Biochemist: The target is a MazF family toxin from Limosilactobacillus: MSKEYYCQGDVLYFDFGALEGNEIGGIRPAVVLSTNAYNKHTQSLIVLPVTTRGTNFNCYVPLYGYKNVHGRVNTAQIYSFSTDRARSLPIDHLTFEDFRRIRLKTMENIL

The starting binder is a nanobody: EVQLVESGGGVVQPGGSLRLSCVASRILSDNDIMAWYRQTPGNQRDWLATIASGDITLYADSVKGRFTVSRDNAKNTVYLQMNSLRPEDTALYYCRDDDDGYWGQGTLVTVSS

Where do they meet?

Structural biologist: Numbering each chain sequentially, the binder's Ile33, Trp47, Ala52 and Leu58 cover a patch formed by the target's Tyr13, Ile27, Arg28, Pro29 and Arg87. The acidic CDR3 run of Asp98, Asp99 and Asp100 reaches the target's Gly26 to Arg28, Thr52 and Arg53. None of these binders has been made or assayed, so every structure and outcome is a prediction.

Biochemist: What does the first trial, Gly101Arg, do?

Structural biologist: It scores level with the reference, our best design so far, which stays unchanged. This CDR3 glycine only grazes the target. Arginine lies against the target's Asn22, Glu23 and Ile24, but forms no salt bridge and brings no evident benefit.

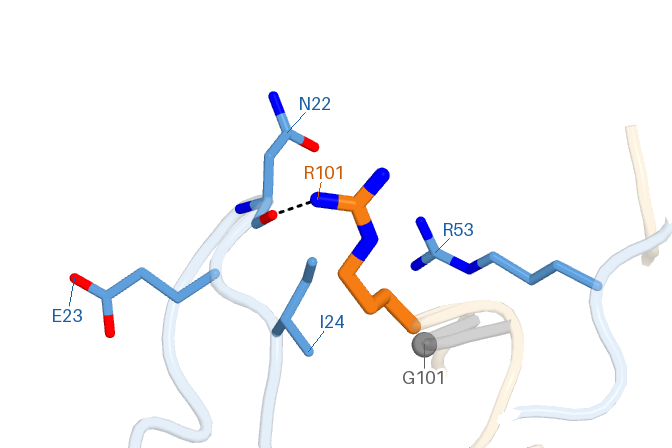
Gly101Arg near the target's Asn22, Glu23 and Ile24, with the old side chain gray, the new one orange and target residues blue. Throughout, dashed lines are the polar contacts of just the one model drawn; some don't hold up in repeat predictions, and the text doesn't count them.

Biochemist: And Tyr102Met, next door?

Structural biologist: It scores about the same and isn't kept. Tyrosine rests on the target's Asn22, while methionine finds no lasting partner, so that contact seems dispensable.

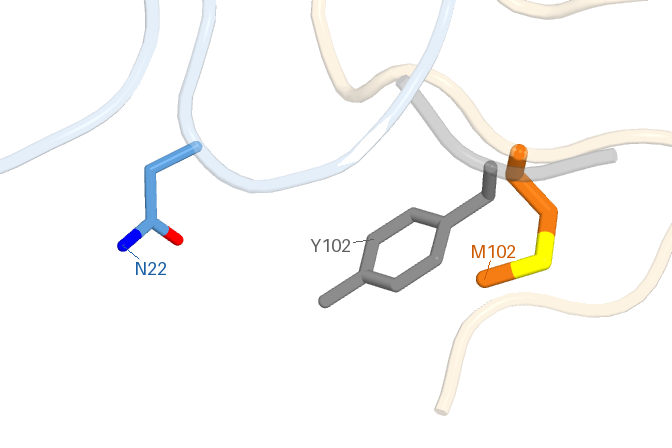
Tyr102Met beside the target's Asn22.

Biochemist: What about Ile33Phe with Asp98Ala?

Structural biologist: The pair scores far below the reference. Ile33, in CDR1, sits against the target's Arg28 and Pro29, while Asp98 hydrogen-bonds to the target's Ile27 backbone. The variant has no reliable placement. A ring may crowd the first site, and alanine lacks a polar side chain for the second, but either could be responsible.

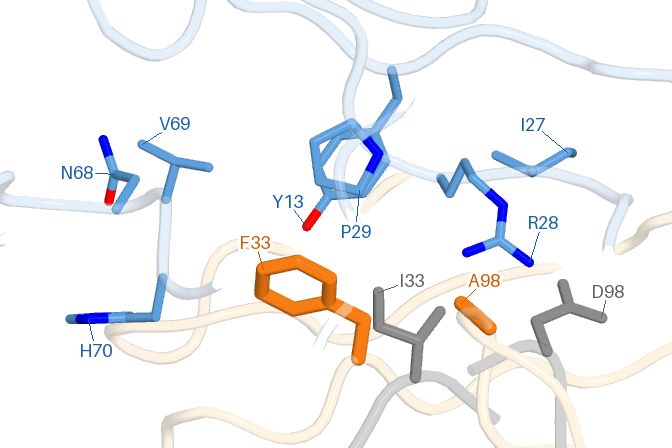
Ile33Phe and Asp98Ala, with the target's Tyr13, Ile27, Arg28 and Pro29.

Biochemist: Asp99Arg reverses a charge. How does it fare?

Structural biologist: Far below the reference, with its position on the target uncertain. Asp99 hydrogen-bonds to the target's Thr52 and lies against Arg53, so an arginine here probably meets repulsion.

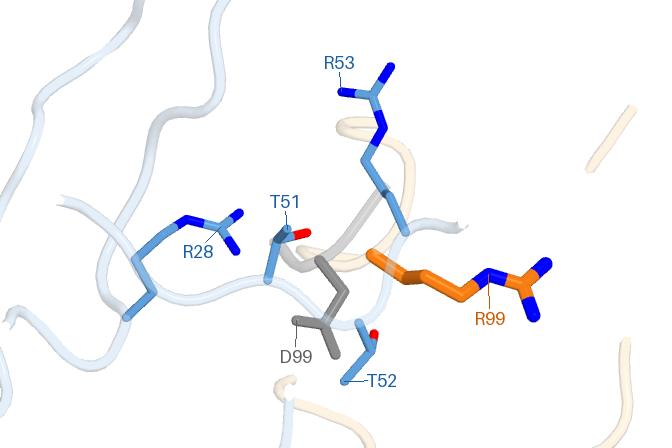
Asp99Arg near the target's Arg28, Thr52 and Arg53.

Biochemist: And Leu58Lys, in CDR2?

Structural biologist: That scores far below as well. Leucine nestles against the target's Tyr13 and Arg87. The variant can't be placed with confidence, but lysine would presumably trade greasy contact for a positive charge beside an arginine.

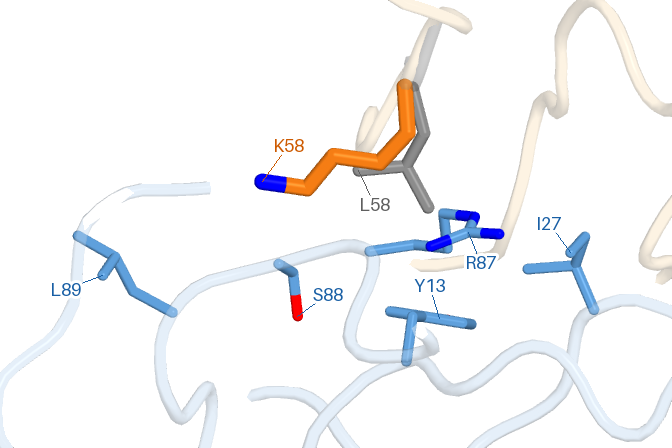
Leu58Lys laid onto the earlier design's pose, near the target's Tyr13 and Arg87.

Biochemist: Suppose Ile33Phe comes with Leu58Ile?

Structural biologist: The design falls far below the reference and has no dependable orientation. Both positions stay hydrophobic, so shape may matter against the target's Tyr13 and Pro29. Ile33Phe has now appeared in two losing pairs, though never alone.

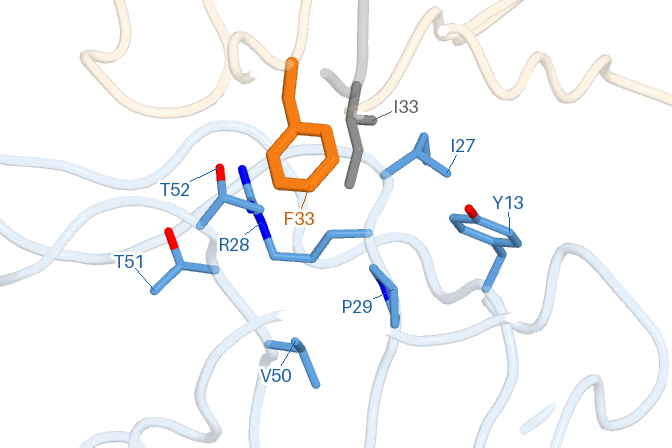
Ile33Phe near the target's Tyr13, Arg28 and Pro29.

Biochemist: What does Arg96His give?

Structural biologist: A design that scores below the reference. Arg96, in CDR3, is close to the target's Arg28, so removing its charge might seem helpful. Yet the predicted arrangement becomes uncertain, and the contacts don't explain why.

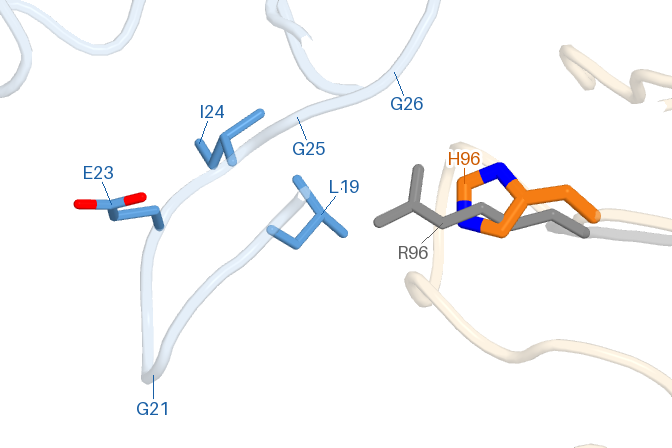
Arg96His, with the target's Leu19 and Glu23 to Gly26.

Biochemist: How about Ser53Gln and Gly54Phe, both in CDR2?

Structural biologist: Together they score far above the reference and replace it. Serine only brushed the target, and glycine had no consistent contact. Gln53 lies on the target's His70 and hydrogen-bonds to its backbone, while Phe54 spreads over Asn68, Val69 and His70. The binder's Asp99 also gains a salt bridge to the target's Arg53, though Ile33 leaves Pro29. The larger side chains seem to take hold of a loop that was hardly used, but this trial can't divide the credit.

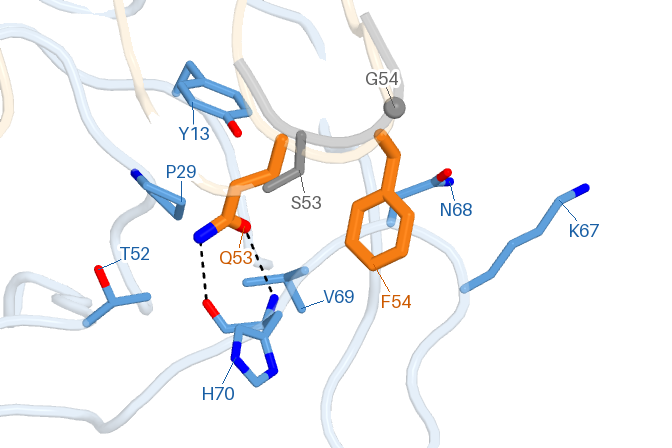
Ser53Gln and Gly54Phe beside the target's Asn68, Val69 and His70.

Biochemist: From there, what do Gln53Pro and Phe54Gly do?

Structural biologist: They score far below the new reference. Proline still touches the target's His70 but can't donate a hydrogen bond, and glycine gives up the ring's contacts. The binder's Asp99 loses its salt bridge too.

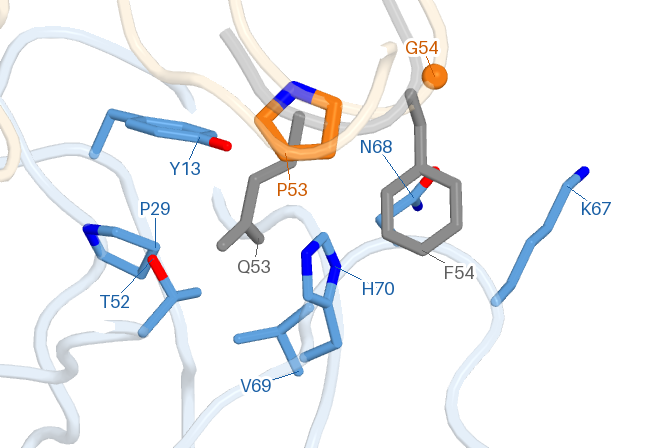
Gln53Pro and Phe54Gly near the target's Asn68, Val69 and His70.

Biochemist: And Gln53Asp with Asp98Phe?

Structural biologist: Far below again, with no trustworthy model of the complex. Aspartate is shorter than glutamine and normally can't donate a hydrogen bond to the target's His70 backbone. Phenylalanine's side chain can't make one with the target's Ile27. Either might account for it.

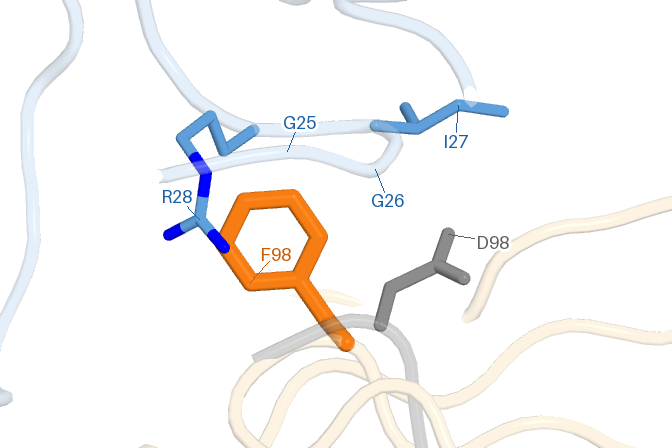
Asp98Phe laid onto the earlier design's pose, by the target's Gly25 to Arg28.

Biochemist: What happens with Phe54Leu and Leu58Asn?

Structural biologist: They score far below the reference, and the docking is unresolved. Leucine offers the target's His70 loop less flat surface, while asparagine puts a polar group where Leu58 met the target's Tyr13. I can't separate their effects.

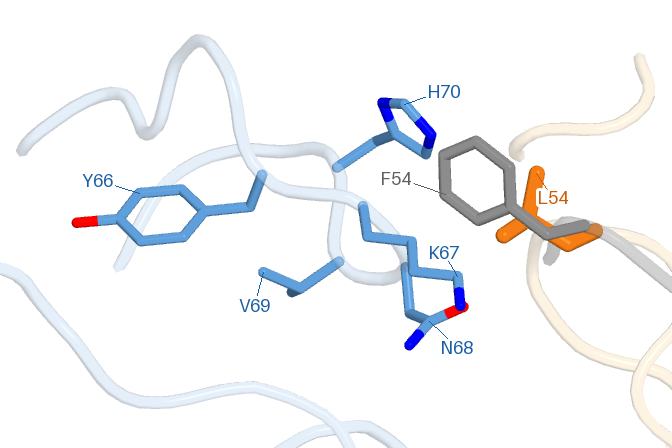
Phe54Leu beside the target's Tyr66 to His70.

Biochemist: And Asn31Asp with Phe54Gly?

Structural biologist: That combination scores below the reference. Residue 31, in CDR1, only skims the target either way. Glycine abandons the target's Asn68 to His70, and the binder's Ile56 comes off Tyr13, so losing the ring is the likelier cause. The drop is smaller than with Gln53Pro alongside, hinting that glutamine contributes too.

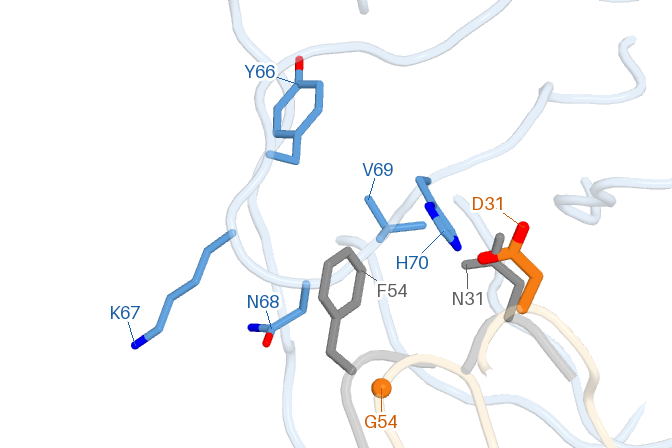
Phe54Gly and Asn31Asp, with the target's Tyr66 to His70.

Biochemist: Asp98Glu adds one methylene. What follows?

Structural biologist: It scores above the reference and is carried forward. Glutamate preserves the hydrogen bonds to the target's Ile27 and Arg28 and the contact with Gly26, and now also leans on Ile27. That closer fit may explain the gain, which comes even though the binder's Asp99 loses its salt bridge.

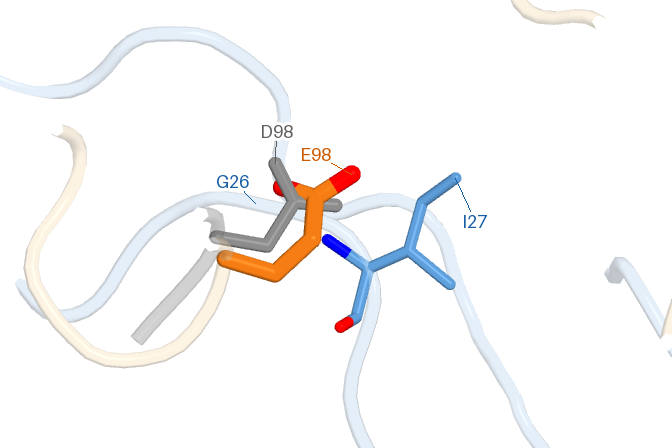
Asp98Glu against the target's Gly26 and Ile27.

Biochemist: What about the same swap next door, Asp99Glu?

Structural biologist: It scores on a par with the reference, so aspartate stays. Glutamate adds a salt bridge to the target's Arg28 and hydrogen bonds along Thr51 to Arg53. Perhaps the cost of ordering and desolvating the longer side chain offsets them.

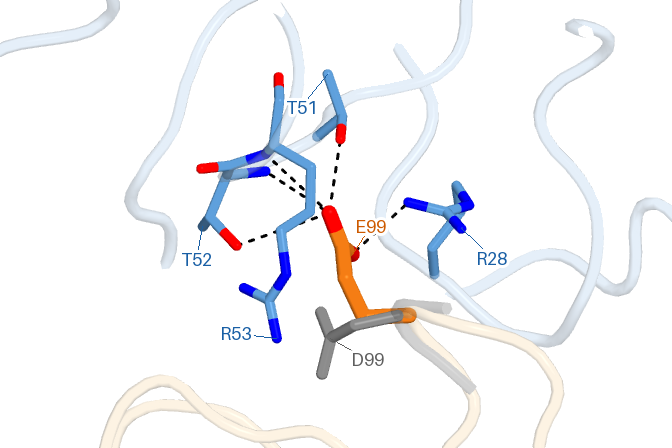
Asp99Glu among the target's Arg28, Thr51, Thr52 and Arg53.

Biochemist: And Glu98Arg?

Structural biologist: The variant drops far below the reference. Arginine loses the contacts with the target's Gly26 and Ile27 and brings its charge close to Arg28, a probable repulsion. A new hydrogen bond to the target's Thr52, and salt bridges from the binder's Asp97 and Asp99, don't make up for it.

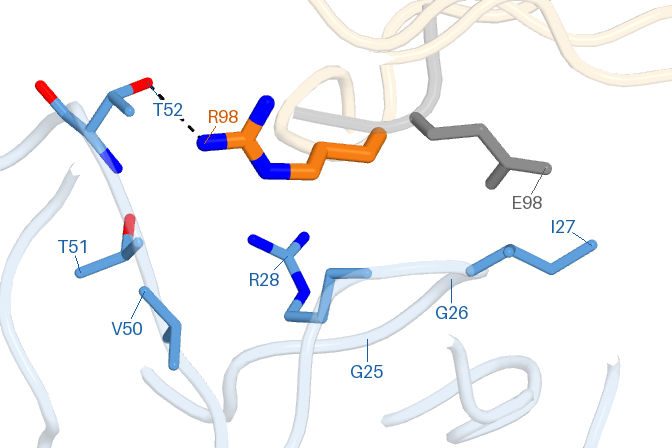
Glu98Arg near the target's Gly26, Ile27, Arg28 and Thr52.

Biochemist: How do Asn31Leu and Ala52Gly fare?

Structural biologist: They score above the reference and are kept. Both lose contact themselves: residue 31 leaves the target's His70 and just grazes Arg53, and Gly52 hardly reaches the target's Tyr13. However, the binder's Ile33 now meets Tyr13, the Gln53 backbone hydrogen-bonds to it, and Leu58 reaches the target's Ser88. Removing a methyl may let the neighbours settle closer, though neither mutation is isolated.

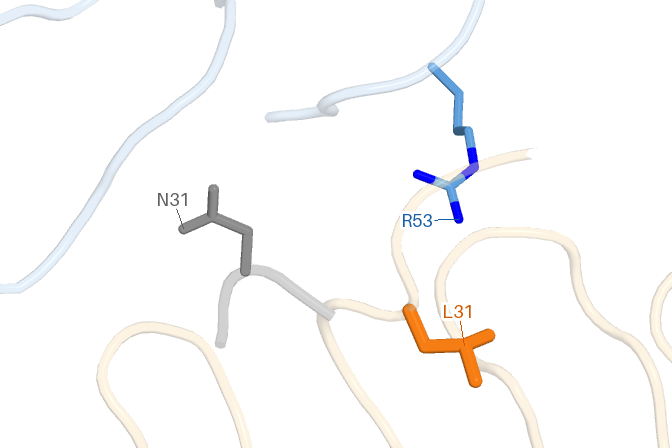
Asn31Leu near the target's Arg53, with the old binder laid onto the new pose.

Biochemist: Which design is best overall?

Structural biologist: That one, carrying Asn31Leu, Ala52Gly, Ser53Gln, Gly54Phe and Asp98Glu. It scores far above the start, and its interface is predicted with confidence.

Its sequence is: EVQLVESGGGVVQPGGSLRLSCVASRILSDLDIMAWYRQTPGNQRDWLATIGQFDITLYADSVKGRFTVSRDNAKNTVYLQMNSLRPEDTALYYCRDEDDGYWGQGTLVTVSS

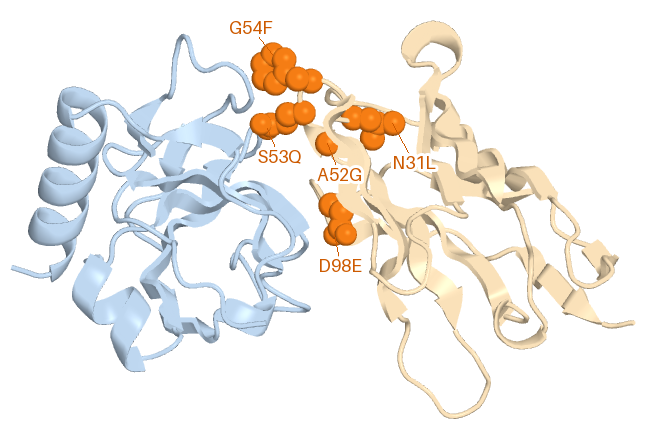
The final complex, target pale blue and binder pale orange, with side chains that differ from the start as orange spheres.

Biochemist: So what does this target want from a binder?

Structural biologist: The predictions favor coverage of three areas. The target's Asn68 to His70 loop suits an aromatic ring at binder position 54, with a hydrogen-bonding glutamine at 53. The patch around the target's Tyr13, Ile27 and Arg87 takes hydrophobic side chains from the binder's Ile33, Trp47 and Leu58, perhaps helped by glycine at 52. The region of the target's Arg28 and Arg53 suits an acidic CDR3: glutamate at 98, either acid at 99, and Asp100 for a salt bridge.

They disfavor positive charge at binder positions 58, 98 and 99, histidine at 96 and, on evidence from paired mutations only, a ring at 33 or loss of the ring at 54. Positions 101 and 102 appear tolerant, and extra contacts alone don't guarantee a better design.